# Mutating a minibinder against an acyl carrier protein

The target was the acyl carrier protein of *Catellatospora methionotrophica*.

Target sequence: MTVMNATSTYERLSTVFTRVMGVEPPHGPETSPQDVEAWDSLGHIKLFAEAESEFDRQLPDELMIPGHSLRQLAEAVDAAPPA

Starting binder: PKVVIPKGAVLEKVVVPSKDTRVTKFRLKDGSKLYILIEPGKVSVVRVRGQLEDEEGIVVPVEDLPVENVNINQ

Predicted starting complex, target first:
Amino acid sequence: MTVMNATSTYERLSTVFTRVMGVEPPHGPETSPQDVEAWDSLGHIKLFAEAESEFDRQLPDELMIPGHSLRQLAEAVDAAPPA
Amino acid sequence: PKVVIPKGAVLEKVVVPSKDTRVTKFRLKDGSKLYILIEPGKVSVVRVRGQLEDEEGIVVPVEDLPVENVNINQ
């Protein structure tokens, strides 16, 4: 039996992103900070914080540093231990 | 510049994304998180999922915030 709810992590992260940034990810999972004006240092901290809360996970501290794509963040969510 | 740290906040982490940038993360007593982003000439406060009606806090000059991981609210 494999976990087949793969769309929920990225879809939920994309919903959080849209709430924080005010726009949908223009390149889907490959969206990175350079693609979105609102995804600056402050926007990134908002995104990180909302993601930890949405998924009830403790994400690695390195992800507080901007530079990762949404795909990388979603992968980190899936790998993160419970909060 | 100064920020207000709510009563009962516990320092969880200090992250230094770059030479001139710091993020100080606190866990609040209602389970919400407070992030203080410090950049050259700018301080931003992010509070997520707080339902706490705690109106009191400690006013802290930005220069007194931790620059590395230390516990200040034990």

All structures and changes in binding described here were predicted by computer, and none was measured experimentally.

## 1. P17I

Binder residue P17, in the second strand, rested against target I65. Replacing it with isoleucine raised predicted affinity, and this design became the baseline. I17 kept the I65 contact and also reached target P66, although the salt bridge from binder K33 to target E52 disappeared. Isoleucine probably covered this nonpolar loop more fully, and it generally suits a strand better than proline.

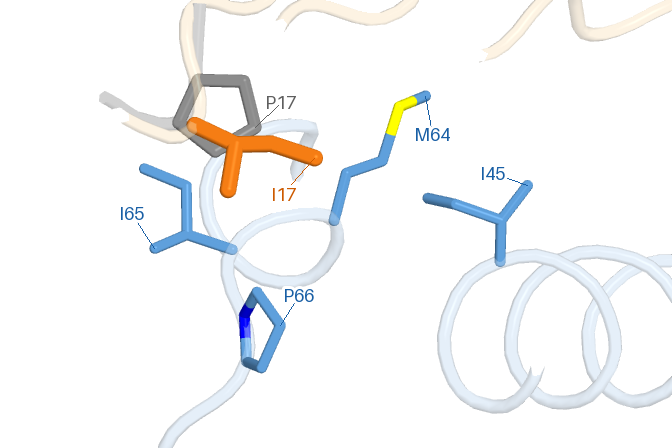
P17I beside target I45, M64, I65 and P66, with the old side chain gray, the new one orange and target residues blue. Throughout, dashed lines are the polar contacts of just the one model drawn; the text counts only contacts that most of the models share.

## 2. K25L and V67E

Binder K25, in the third strand, formed a salt bridge with target E52 and touched M64, while binder loop residue V67 had no lasting target contact. The predicted effect was positive, and both mutations were carried forward. Neither new residue engaged the target steadily, but binder K33 recovered its bridge to E52, and binder I17 and L37 reached target M64 and I45, respectively. The benefit may have been indirect and could not be assigned to either mutation alone.

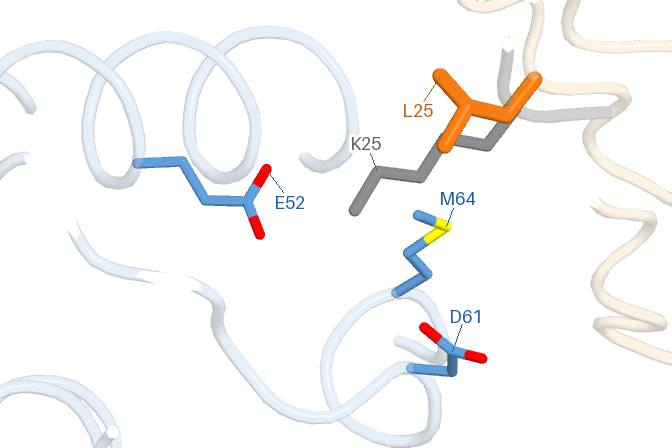
K25L with target E52, D61 and M64.

## 3. L37V and E39K

In the binder's fourth strand, L37 lay against target S41, L42 and I45, and binder E39 grazed S41. Predicted affinity fell, so the baseline stood. V37 retained L42 and I45 but lost S41, and K39 remained marginal. Valine may have been too short for this stretch of helix, though the charge reversal could also have contributed.

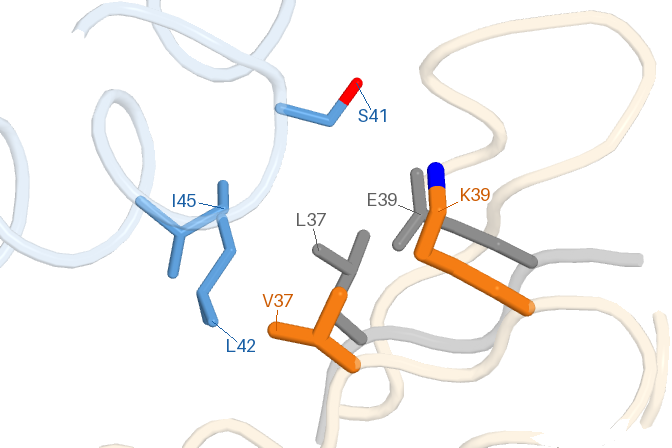
L37V and E39K near target S41, L42 and I45.

## 4. Y35R and V46W

Binder Y35, in the fourth strand, sat among target I45, F48, A49 and M64 and hydrogen-bonded to E52. Binder V46, in the fifth, touched target I45 and K46. Predicted affinity was far lower, and the pair was discarded. R35 formed salt bridges with target E52 and D61 but gave up I45 and A49, while W46 added A49. The new charge pairs apparently could not offset losing a ring from a hydrophobic patch, the bulk of tryptophan, or both.

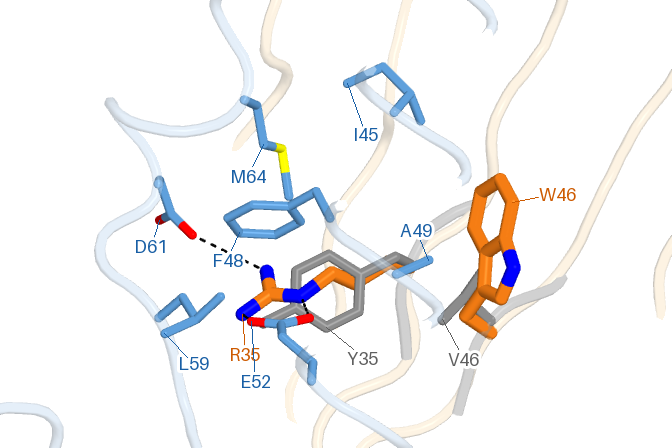
Y35R and V46W, with the old binder laid onto the new pose, near target I45, F48, A49, E52, D61 and M64.

## 5. V15I

V15, in the binder's second strand, contacted target D61 and M64. Isoleucine left predicted affinity essentially unchanged, and valine was retained. I15 touched only M64, and binder I17 lost its own contact with that methionine. The position seemed to tolerate a slightly larger side chain that shared valine's nonpolar character and branched β-carbon.

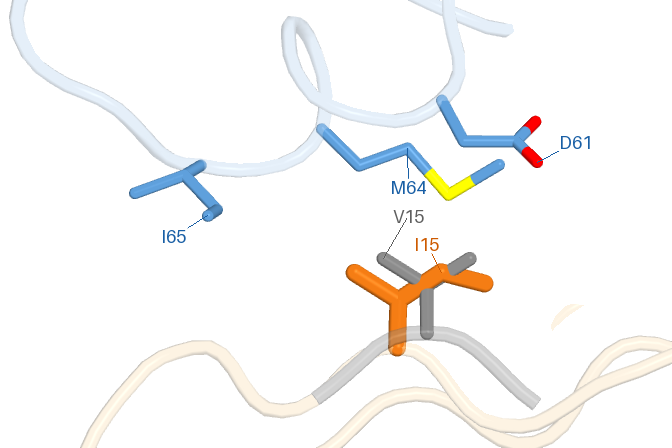
V15I beside target D61, M64 and I65.

## 6. P1M and Y35F

P1, at the binder's N-terminus, had no persistent target contact, whereas binder Y35 met target I45, F48, A49 and M64 and offered its hydroxyl to E52. Predicted affinity rose, and both mutations entered the baseline. F35 kept the nonpolar contacts without the hydrogen bond, M1 remained unengaged, and binder L37 lost touch with I45. The hydroxyl may not have repaid the cost of shedding its water, although Y35F was never tested apart from P1M.

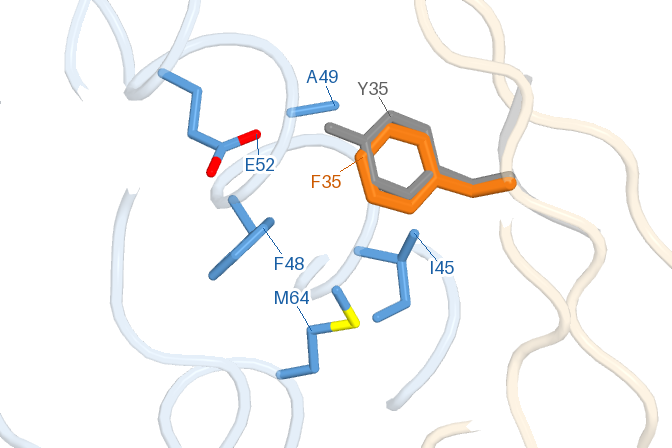
Y35F among target I45, F48, A49, E52 and M64.

## 7. F35L

The ring of binder F35 spanned target I45, F48, A49 and M64. With leucine in its place, predicted affinity fell sharply, and the mutation was dropped. L35 reached I45 and M64 but neither F48 nor A49, while binder L37 regained I45. Hydrophobicity alone appeared insufficient, and the patch probably needed the reach and flat face of a ring.

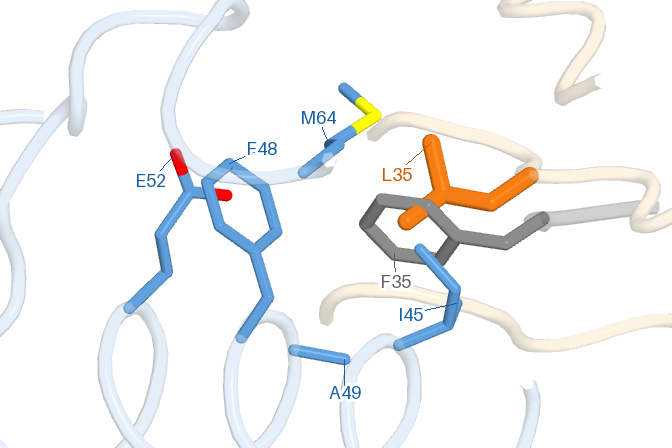
F35L with target I45, F48, A49, E52 and M64.

## 8. S44V and V46I

In the binder's fifth strand, S44 adjoined target L42, and binder V46 lay against target I45 and K46. The predicted effect was strongly negative, leaving the baseline in place. Both positions kept their partners and I46 added L42, but binder V23 lost target M64. Extra bulk against the helix may have shifted the sheet, though either mutation could have been responsible.

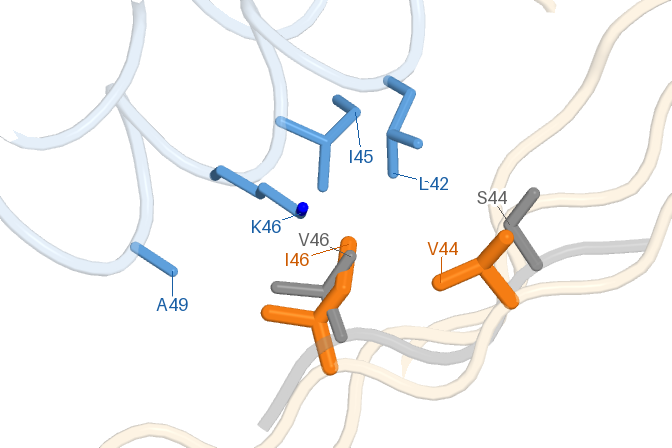
S44V and V46I near target L42, I45, K46 and A49.

## 9. K2T and Q51P

Neither binder K2, in the first strand, nor binder Q51, in a loop, touched the target consistently. Predicted affinity stayed about level, and the mutations were not adopted. T2 and P51 were equally unengaged, which probably explained the neutral result.

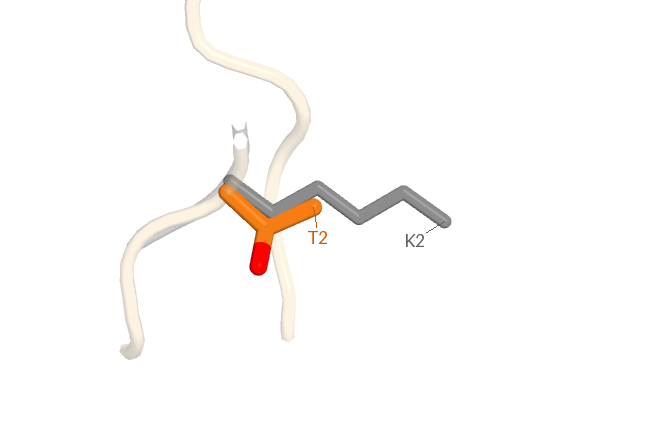
K2T, with no target residue close enough to be drawn.

## 10. V15E and R49S

Binder V15 met target D61 and M64. Binder loop residue R49 lay along target S53, hydrogen-bonding to both its side chain and its backbone. This design had lower predicted affinity and was set aside. E15 touched target M64 and I65, S49 had no stable partner, and binder I17 and V23 both lost M64. Plausible causes were the missing hydrogen bonds and a negative charge placed near the acidic D61.

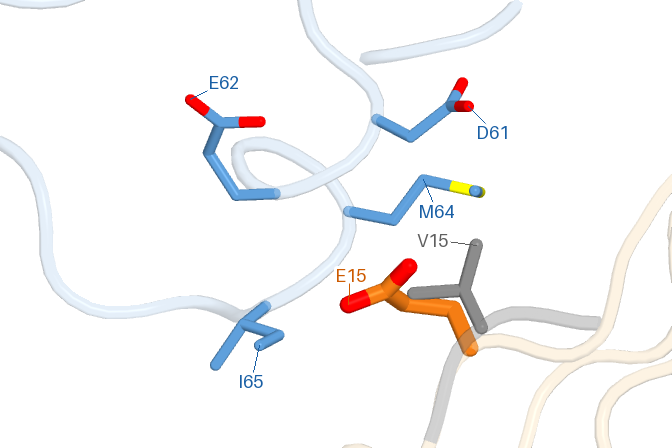
V15E beside target D61, E62, M64 and I65.

## 11. K13H and V23Y

Binder K13, in the second strand, leaned on target D61 and formed a salt bridge with it. Binder V23, in the third, contacted target I45 and M64. Predicted affinity fell steeply, and neither mutation was kept. H13 disengaged, while Y23 preserved valine's contacts and hydrogen-bonded to the M64 backbone. Binder V15 gained target I65, and binder I17 exchanged M64 for target P66. The lost charge pair, crowding by tyrosine, or both likely outweighed the additions.

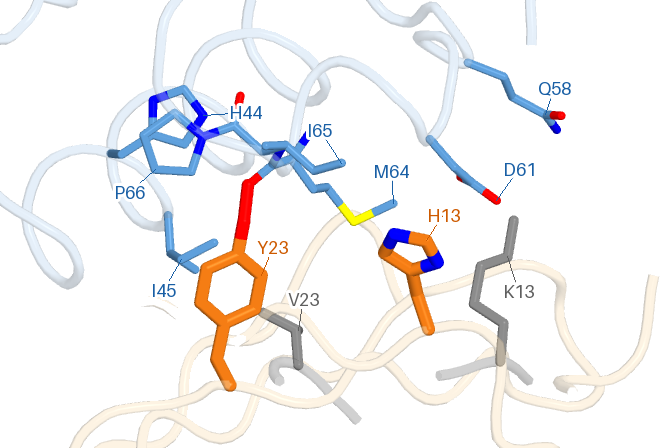
K13H and V23Y with target I45, D61, M64, I65 and P66.

## 12. K13P and R49I

Binder K13 paired with target D61, and binder R49 hydrogen-bonded to target S53. Replacing both gave much lower predicted affinity, so the baseline was retained. Neither P13 nor I49 maintained a target contact. The result suggested that at least one of these polar anchors mattered, although proline could also have disturbed the second strand.

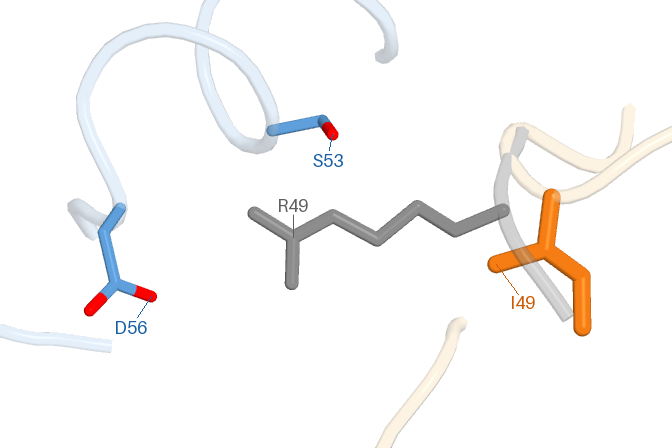
R49I near target S53 and D56.

## 13. L25A

Binder L25 only brushed target M64. Shortening it to alanine had a negative predicted effect, and leucine stayed. A25 had no lasting target contact, and binder I17 lost M64. That loss had been harmless in design 5, so the contacts did not fully explain the result. Leucine may have supported neighboring binder side chains.

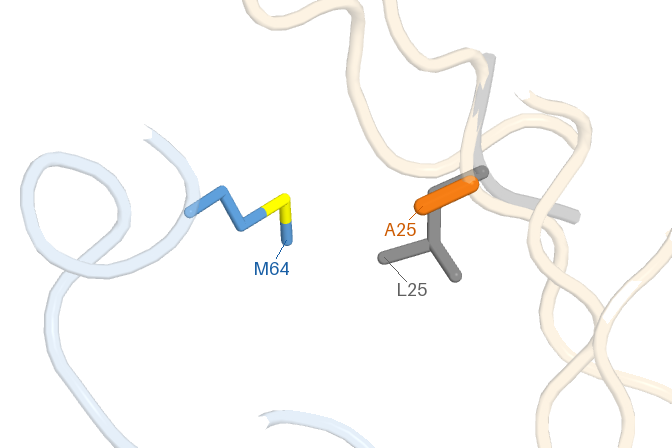
L25A beside target M64.

## 14. F35W and L37N

Binder F35 occupied the patch formed by target I45, F48, A49 and M64, while binder L37 covered target S41 and L42. The predicted effect was strongly negative, and the design was not pursued. W35 kept the same partners, but N37 lost L42 and merely skimmed S41 and I45. A polar amide was probably a poor substitute for leucine, and the larger ring may also have fitted badly.

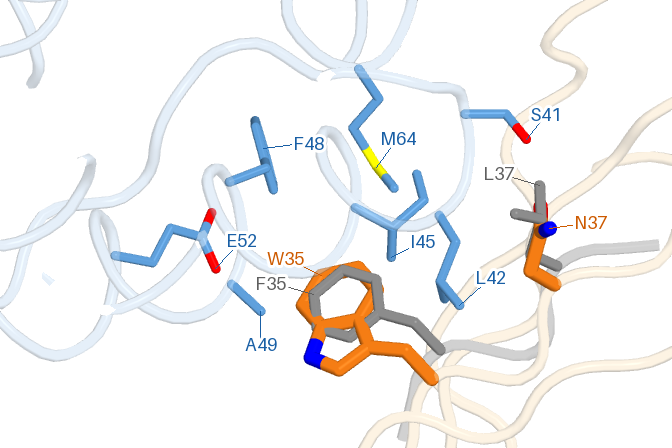
F35W and L37N among target S41, L42, I45, F48, A49 and M64.

## 15. E12L

Binder E12, in the second strand, had no regular partner on the target. Leucine made no appreciable difference to predicted affinity and was not carried forward. L12 found no partner either, suggesting that added hydrophobicity offered little outside the contact surface.

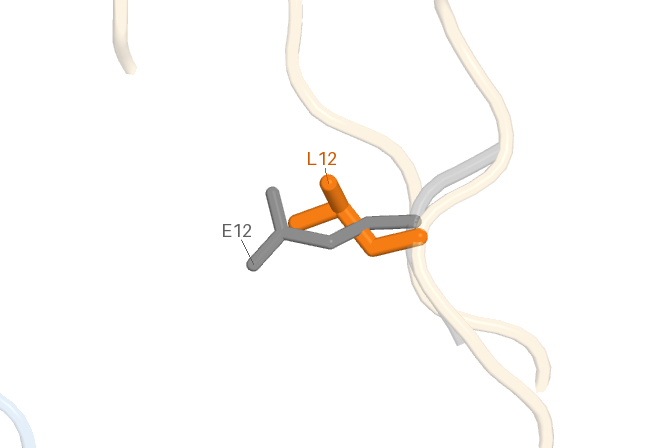
E12L, with no target residue near enough to show.

## 16. L37I

Binder L37 rested on target S41 and L42. Predicted affinity was lower with its isomer, isoleucine, so leucine remained. I37 left both residues for target I45, and binder I17 gained target P66. Shape seemed to matter here, since branching nearer the backbone redirects the same bulk. Valine and asparagine had likewise failed to keep firm contact with S41.

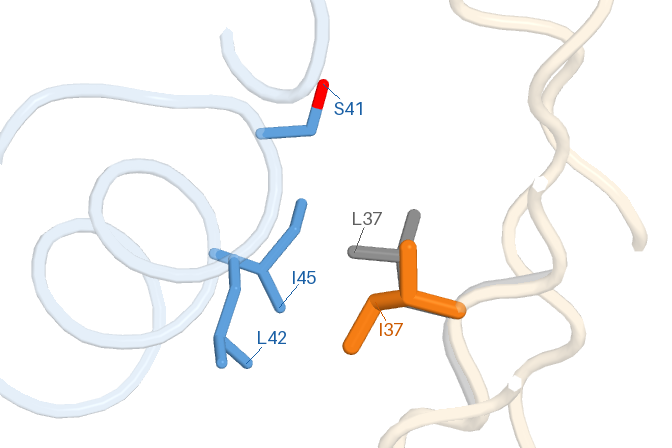
L37I with target S41, L42 and I45.

## 17. V15H

Binder V15 sat against target D61 and M64. Histidine brought a large fall in predicted affinity and was rejected. H15 touched the same residues, but binder I17 lost both M64 and target I65. The bigger, more polar ring may have displaced its strand neighbor from that nonpolar surface.

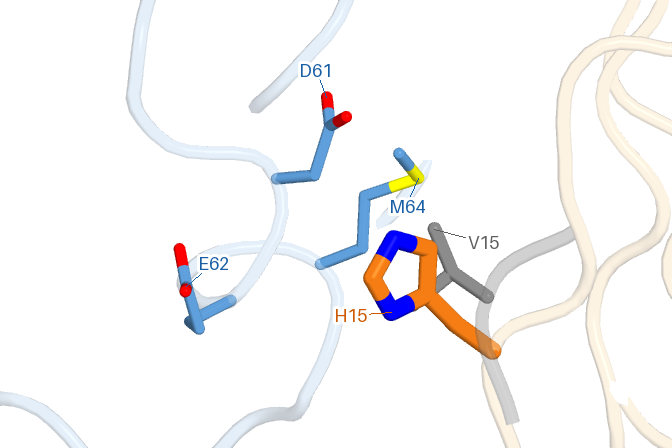
V15H near target D61, E62 and M64.

## 18. V15L and K42R

Binder V15 contacted target D61 and M64, while binder K42, in the fifth strand, lightly touched target L42. Predicted affinity fell, and the baseline was kept. L15 traded D61 for target I65, and R42 only grazed target D40 and L42. Binder I17 lost M64 and I65, and binder V23 lost M64. Like histidine, leucine may have disrupted its neighbors, though a contribution from K42R could not be excluded.

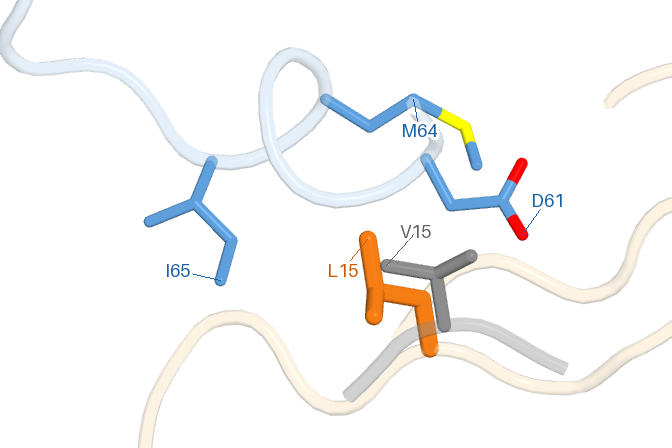
V15L beside target D61, M64 and I65.

## The final design and what the target favored

Design 6 was the best overall. It carried P1M, P17I, K25L, Y35F and V67E, its interface was modelled with confidence, and its predicted affinity was far higher than that of the starting binder.

Final binder: MKVVIPKGAVLEKVVVISKDTRVTLFRLKDGSKLFILIEPGKVSVVRVRGQLEDEEGIVVPVEDLPEENVNINQ

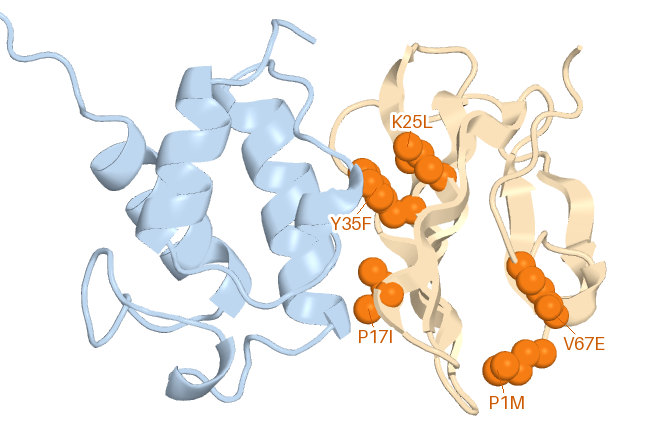
The whole final complex, with the target pale blue, the binder pale orange and side chains that differ from the start as orange spheres.

The predictions favored a closely fitted hydrophobic center. Phenylalanine at binder position 35 covered target I45, F48, A49 and M64, isoleucine at 17 met target M64 and I65, and leucine at 37 lay over target S41 and L42. Binder position 15 preferred a nonpolar, β-branched residue, either valine or isoleucine, and position 25 preferred leucine to alanine. Small residues appeared to suit binder V23, S44 and V46, although larger ones were tried only in paired mutations.

Around this center, the favored design had long, positively charged side chains. Binder K13 and K33 formed salt bridges with target D61 and E52, respectively, and binder R49 hydrogen-bonded to target S53. Every design that replaced K13 or R49 had lower predicted affinity, though each carried two mutations.

The predictions argued against removing the ring at binder position 35, reshaping the leucine at 37, placing polar residues at 15, or crowding the small positions. New salt bridges and hydrogen bonds did not rescue designs that gave up existing anchors.